Engineer: The target is a stage 0 sporulation protein A homolog from Eubacteriales, possibly a single domain of it: MKKILLIDDNDTYTWCLQKYLQHRGYPVKTACTLKEARAAIQEEIPLVVCCDLDLPDGSGMDFLDEVRATDKEMPFILASCHDKDDYEQEAKRRGVTLCMDKMKGLLLQDKLVEYAYRQLSGEKKKTLTGRGFRALSCITD

The starting binder is a nanobody, numbered sequentially rather than by an antibody scheme: QVQLVETGGGLVQPGGSLRLSCTASGFNFEDSPLTWYRQAPGKQRELVAVILDYVSDTNYTDSVRGRFTISRDNTKNMVYLQMNSLKPEDTAVYYCNVLLSDSWGQGTQVTVSS

The predicted pose of the binder on its target:
């Protein structure tokens, strides 16, 4: 099953966010470096990425560029304790899905769930439109 | 505007118990993960315990697991740390905080000594 990917080197923060998302029924994969994040994406395309702006081995902004070089539609949220005014315009130019304040944890988890749900709903629609589908066509509209 | 006031520290013998209290304001207490940290002399501040809001999950650093219990009272805007079986290495200034805040109170001193 595709997972929400959390990329952040703050172990306490990732543990908290992972627990909230798991309680809402979404599986989570964590990465504390960009190297781990690259390996995770190569293994399985995530439902949504939540990436910290600052990682030990590089910038989440530059990682956004890496992802966008091959996938323009993967939901990619940049999360930071920094003021959004400091980086949001640049992130938008690079194709970020959304910039979020890590301090607003309930709002961030709601957005992650929202994008994860949209991705799952899109997968169900693709399944329902394929030849040989069964009587599941009414599940998503 | 996060404001934190820690109390309940003191001098205690090894094997003893203390209960720390923290009054917190300046944020939505009910919706926030709450933490206890400690800082021993000459060391960096380290996480001791964390408690989530509505799912009640807790986690602890390995050196205190089974001895310390974090709890919260949302009706009083209080977070607590029950410390049992105290050891000399638990000697530190203890701080509460909300997750990701870099605003700190003065902390409360815990000294475990014979």
């Amino acid at each position: 099953m595709k997972k929400i990917l959390l990329i952040d080197d703050n172990d306490t923060y990732t543990w908290c966010l992972q627990k909230y998302l798991q309680h809402r029924g979404y599986p989570v994969k964590t990465a504390c470096t960009l190297k781990e994040a690259r390996a995770a994406i190569q293994e399985e395309i995530p439902l949504v990425v939540c990436c910290d702006l600052d990682l030990p081995d590089g910038s989440g902004m530059d990682f956004l560029d890496e992802v966008r070089a091959t996938d323009k539609e993967m939901p990619f949220i940049l999360a930071s304790c920094h003021d959004k005014d400091d980086y949001e315009q640049e992130a938008k130019r690079r194709g970020v899905t959304l910039c979020m304040d890590k301090m607003k944890g309930l709002l961030l988890q709601d957005k992650l769930v929202e994008y994860a749900y949209r991705q799952l709903s899109g997968e169900k629609k693709k399944t329902l439109t394929g030849r040989g589908f069964r009587a599941l066509s009414c599940i998503t509209d | 505007q996060v404001q934190l006031v820690e109390t309940g520290g003191g001098l205690v013998q090894p094997g003893g118990s203390l209960r720390l209290s923290c009054t917190a304001s300046g944020f939505n207490f009910e919706d926030s993960p709450l933490t206890w940290y400690r800082q021993a002399p000459g060391k960096q501040r380290e996480l001791v315990a964390v408690i989530l809001d509505y799912v009640s999950d807790t986690n602890y650093t390995d050196s205190v697991r089974g001895r310390f219990t974090i709890s919260r009272d949302n009706t009083k805007n209080m977070v607590y740390l029950q410390m049992n079986s105290l050891k000399p290495e638990d000697t530190a200034v203890y701080y509460c905080n909300v997750l990701l805040s870099d605003s700190w109170g003065q902390g409360t001193q815990v000294t475990v000594s014979s």

Where does it sit?

Analyst: On a patch of helices and loops. The complexes are modelled, so structures and outcomes alike are predictions, not measurements. The binder's CDR2 covers target W15, C16, K19, Y20 and H23. CDR3 reaches target Y13, C81, K102 and M103, while CDR1 meets target C16, Y20 and L106.

Engineer: Trial 1 makes L52Y, D53A, Y54G and T58A in CDR2. True or false: it would outperform the starting design.

Analyst: False, it is predicted to underperform badly. Originally, binder L52 lies against target W15, C16, K19 and Y20, while binder D53 and Y54 hydrogen-bond to target Y20 and Q109 respectively. The variant has no reliable placement, and no single mutation can be blamed.

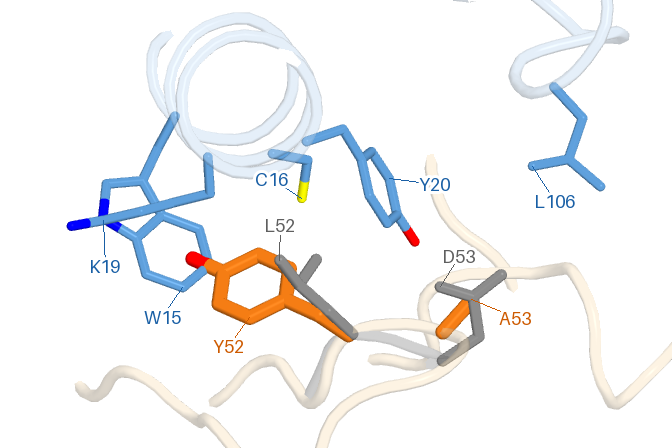
L52Y and D53A, with old side chains gray, new ones orange, and target W15, C16, K19, Y20 and L106 blue. Here and below, any dashes link polar atoms that lie close in one sampled model; the text goes by what most predictions agree on, which may be fewer bonds.

Engineer: Is trial 2, with D31G, D53K, T58S and S101A, worth pursuing for binding?

Analyst: No, predicted binding is far worse. Binder D31 in CDR1 ordinarily rests on target L106, and binder D53 bonds to target Y20. Removing one side chain and reversing the other's charge may cost both contacts, but the new arrangement is uncertain.

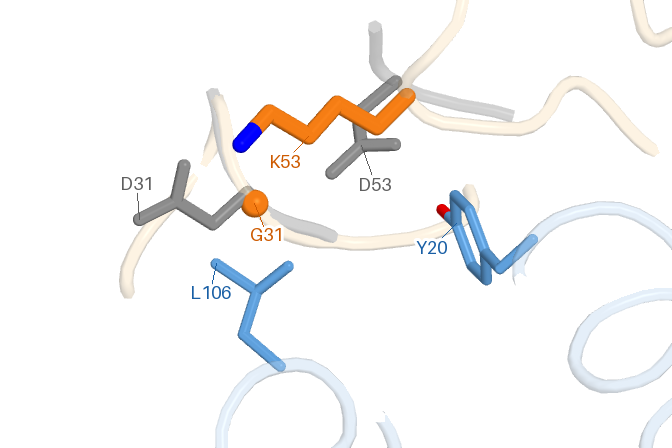
D53K and D31G beside target Y20 and L106.

Engineer: Does trial 3, with D31V, Y54L and L100Y, strengthen binding?

Analyst: No, computed binding gets much weaker, without a dependable pose. Leucine cannot reproduce binder Y54's hydrogen bond to target Q109, and tyrosine may fit poorly where CDR3's L100 meets target Y13, C81, K102 and M103.

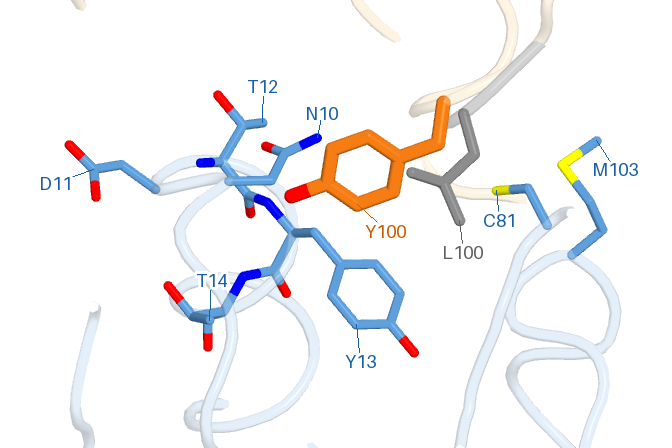
L100Y near target N10, Y13, C81 and M103.

Engineer: Does trial 4, V55I in CDR2, disrupt association?

Analyst: No, association is predicted to improve, making this the incumbent, the design that later mutations build on. Isoleucine keeps valine's contacts with target Y20 and H23 and adds K19. That extra packing apparently outweighs lost hydrogen bonds from binder D53 and D57 to target Y20 and H23.

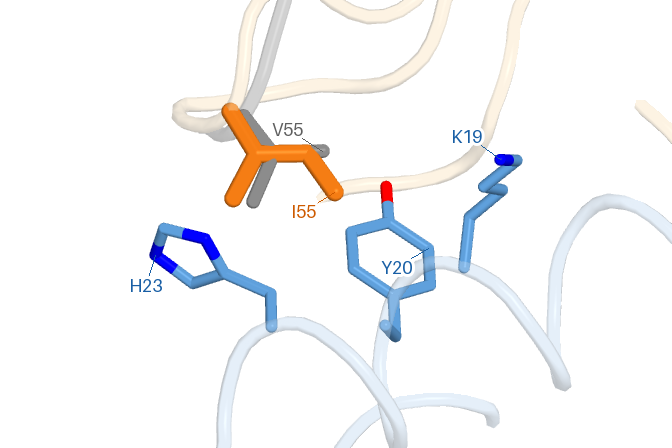
V55I with target K19, Y20 and H23.

Engineer: Does trial 5, S32Y in CDR1, weaken or strengthen association?

Analyst: It weakens it greatly in the prediction. The serine has no consistent target contact, and the variant cannot be placed reliably. Perhaps this version of the loop cannot accommodate a large ring.

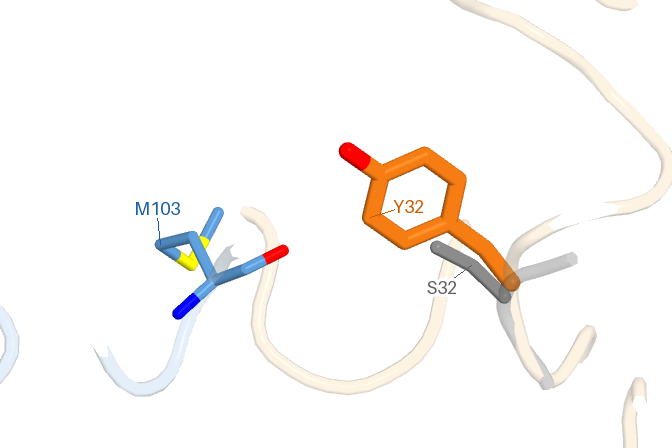
S32Y beside target M103.

Engineer: Trial 6 combines L52Y, T58A and L100G. True or false: it would outperform the incumbent.

Analyst: True, it is predicted to, and all three carry forward. Binder Y52 keeps leucine's packing against target C16 and Y20 and adds a hydrogen bond to the C16 backbone. Binder G100 gives up most of leucine's contact, and A58 has no steady partner. The binder shifts, pairing its D31 backbone with that of target G105 and L106. These bonds may explain the gain, although L52Y and T58A also appear in trial 1, so context matters.

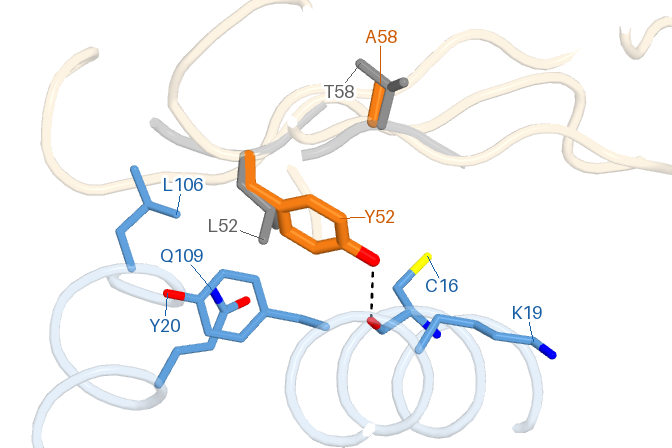
L52Y and T58A with target C16, K19, Y20, L106 and Q109.

Engineer: Is trial 7, with S32V, V50Y, D57Y and L99V, worth pursuing?

Analyst: No, it is expected to bind far worse, and its pose is unclear. Binder S32 now hydrogen-bonds to the target M103 backbone, which valine's side chain cannot do. Binder V50 and L99 both touch target C16, so resizing them may also spoil the fit.

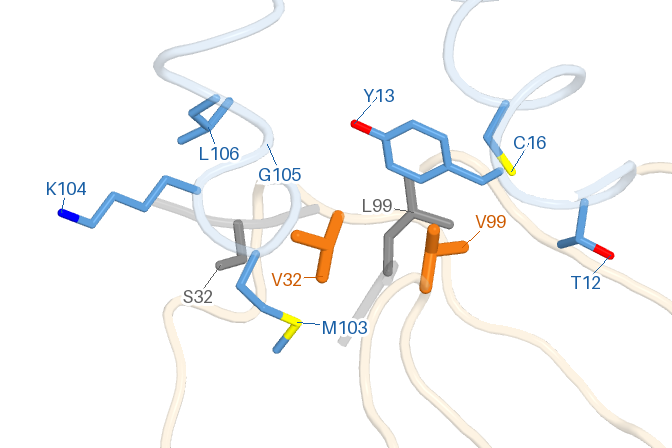
L99V and S32V near target Y13, C16 and M103.

Engineer: Does trial 8, with D31L, S32Y and D57Y, strengthen binding?

Analyst: No, predicted binding gets far weaker. Binder L31 keeps the backbone bond to target L106 but loses the one to G105. Binder Y32 trades serine's hydrogen bond for packing against target M103 and K104, while binder Y57 extends its contacts from target Y20 to K19 and H23. These mixed changes do not explain so large a drop.

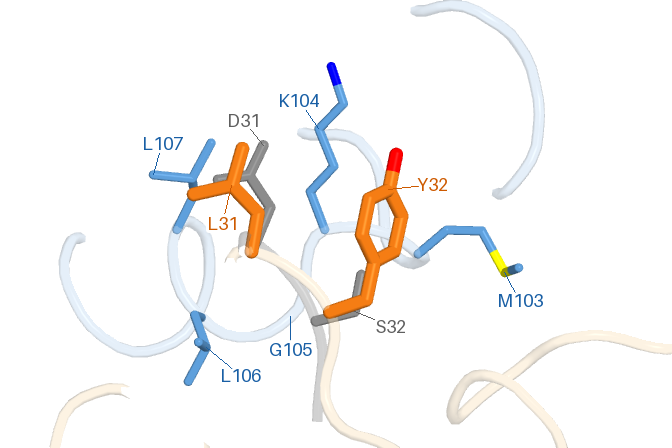
D31L and S32Y along target M103 to L107.

Engineer: Does trial 9, with D31E, S32W and Y52I, disrupt association?

Analyst: Yes, modelled association is severely disrupted, leaving no trustworthy pose. Binder S32 and Y52 both lose their hydroxyls, plausibly breaking their bonds to the target backbone at M103 and C16.

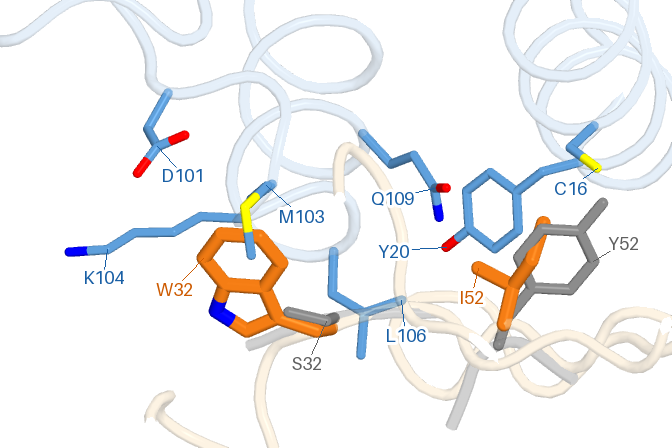
Y52I and S32W with target C16, Y20, M103 and K104.

Engineer: Does trial 10, with D31L, Y52F, L99Y and G100D, weaken or strengthen association?

Analyst: It is predicted to weaken it sharply, and the new contacts are uncertain. Phenylalanine lacks binder Y52's hydroxyl for bonding to target C16. In CDR3, a bulkier residue against target Y13 and C16, with a charge next door, could also hurt.

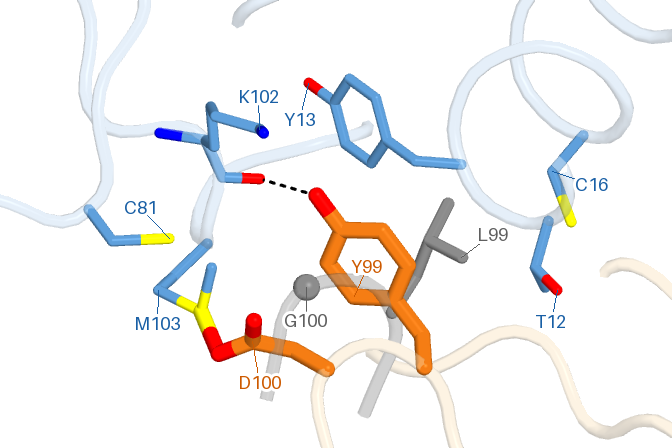
L99Y and G100D near target Y13, C16, C81 and M103.

Engineer: Trial 11 makes D31L, S32Y, P33N and D53A. True or false: it would outperform the incumbent.

Analyst: True, by prediction, and it becomes the incumbent. Binder N33 replaces proline's packing on target G105 and L106 with a hydrogen bond to Q109. Binder L31 retains both backbone bonds, Y32 lies against target M103 and K104, and binder A53 settles on target L106, which aspartate only grazes. Since D31L and S32Y also appear in trial 8, replacing the rigid proline may help CDR1 accommodate them, though nothing isolates that.

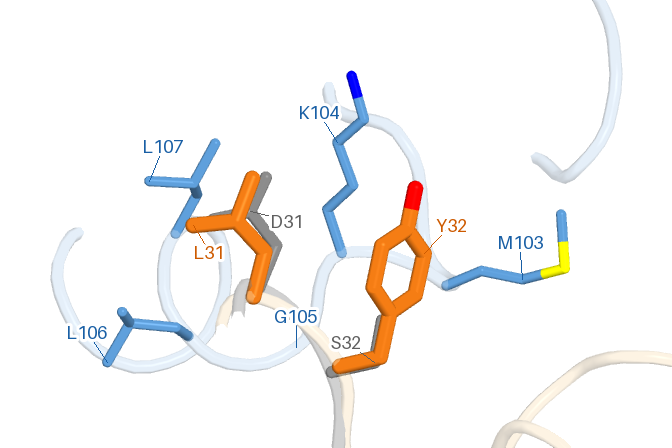
D31L and S32Y beside target M103 to L107.

Engineer: Is trial 12, with Y52D, A53L and G100K, worth pursuing?

Analyst: No, computed binding is far worse, with no settled pose. Aspartate removes the binder's ring from target C16 and Y20, leucine may crowd target L106, and lysine brings charge toward target Y13, C81 and M103, a largely nonpolar group.

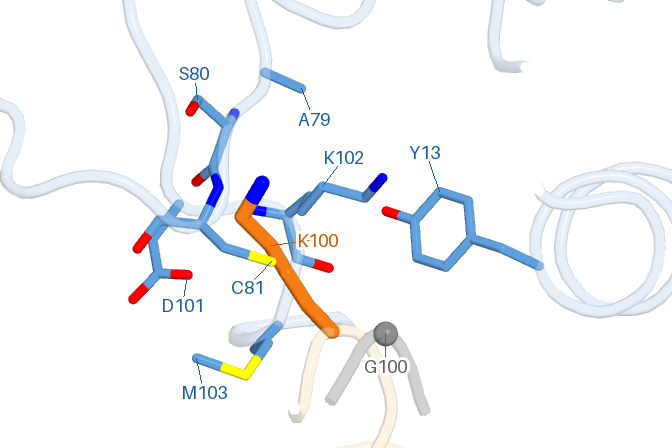
G100K near target Y13, C81, K102 and M103.

Engineer: Does trial 13, with L31S, Y32N, D57E and L99N, strengthen binding?

Analyst: No, binding is expected to get much weaker. The incumbent's L31 touches target L107, its Y32 target M103 and K104, and its L99 target Y13 and C16. Polar replacements probably sacrifice that packing, although the variant's placement is unresolved.

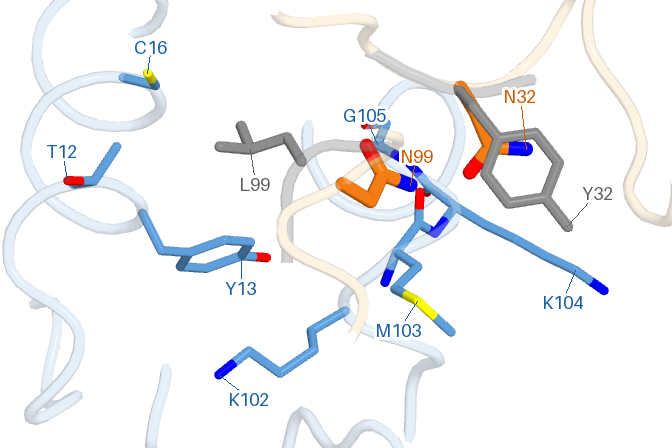
L99N and Y32N with target Y13, C16, M103 and K104.

Engineer: Does trial 14, with Y54G, D57Y and G100L, disrupt association?

Analyst: No, predicted association is promoted, and all three mutations are kept. Binder L100 again fills the space by target Y13, C81, K102 and M103, which glycine hardly reaches. Binder Y57 leans on target H23, which aspartate only brushes, and binder Y54 has little contact to lose. Added packing is a likely reason, with individual contributions unknown.

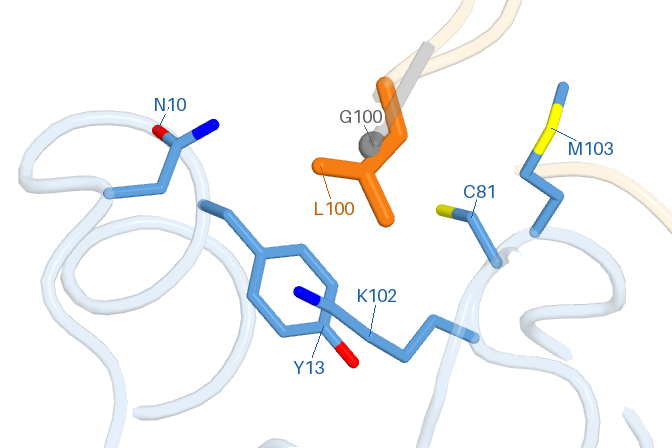
G100L among target N10, Y13, C81, K102 and M103.

Engineer: Does trial 15, with E30G, Y57F and L100F, weaken or strengthen association?

Analyst: It weakens it in the prediction. Binder position 30 still skims target L106, and binder F57 still meets target H23. Binder F100 keeps leucine's partners and adds target N10, so the contacts leave the decline unexplained.

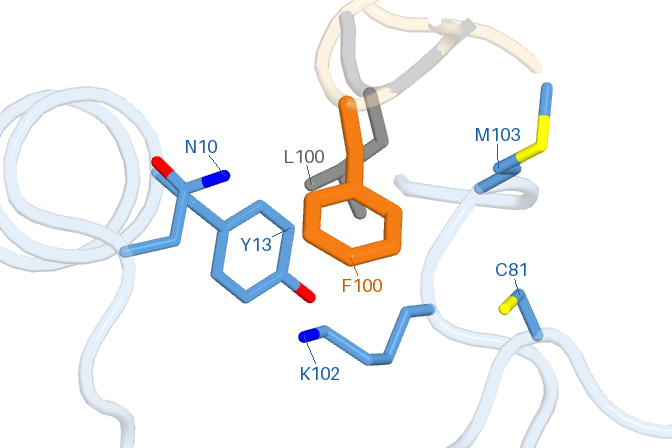
L100F among target N10, Y13, C81, K102 and M103.

Engineer: Trial 16 makes N33K, Y57T and V98F. True or false: it would outperform the incumbent.

Analyst: False, it is predicted to fall far short, with no convincing pose. Binder N33's bond to target Q109 and binder Y57's packing on target H23 are probably lost. Phenylalanine may also be too large where CDR3's V98 lightly touches target M103.

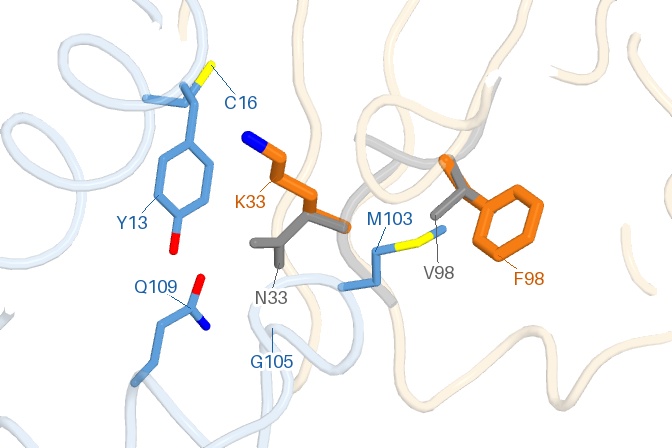
N33K and V98F with target Y13, C16, M103, G105 and Q109.

Engineer: Which design is best overall?

Analyst: The one from trial 14, which has a confidently modelled interface and is predicted to bind far better than the start. It carries D31L, S32Y, P33N, L52Y, D53A, Y54G, V55I, D57Y and T58A: QVQLVETGGGLVQPGGSLRLSCTASGFNFELYNLTWYRQAPGKQRELVAVIYAGISYANYTDSVRGRFTISRDNTKNMVYLQMNSLKPEDTAVYYCNVLLSDSWGQGTQVTVSS

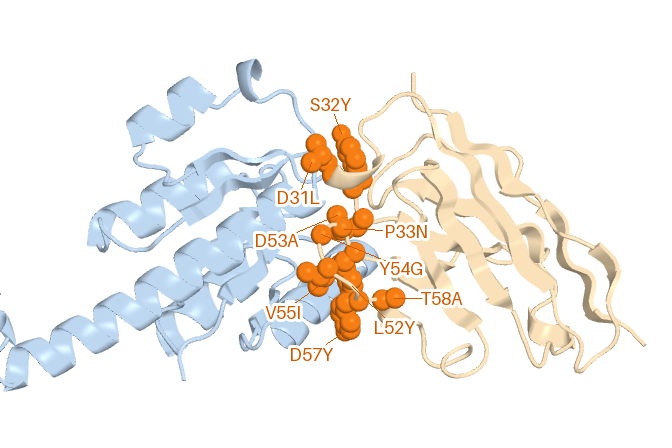
The final complex, with the target pale blue, the binder pale orange and side chains that differ from the start as orange spheres.

Engineer: What does this target want from a binder?

Analyst: The predictions favor nonpolar packing combined with well-placed hydrogen bonds. In CDR1, that means the backbone at 31 paired with target G105 and L106, a tyrosine at 32 against target M103 and K104, and an asparagine at 33 reaching target Q109.

In CDR2, they favor tyrosine at 52, offering a ring to target Y20 and a hydroxyl to the target C16 backbone. Around it sit a small residue at 53 for target L106, isoleucine at 55 for target Y20, and tyrosine at 57 for target H23. In CDR3, leucines at 99 and 100 cover target Y13, C16, C81 and M103, while framework Y37 and L47 rest on target T12.

They disfavor variants that strip the hydroxyl from binder Y52, replace L99, or put a charge or ring at 100, although each of those changes comes with other mutations. Only V55I shows a predicted gain alone. S32Y fails alone yet belongs to the best design, so a mutation is best judged together with its neighbors and the pose they share.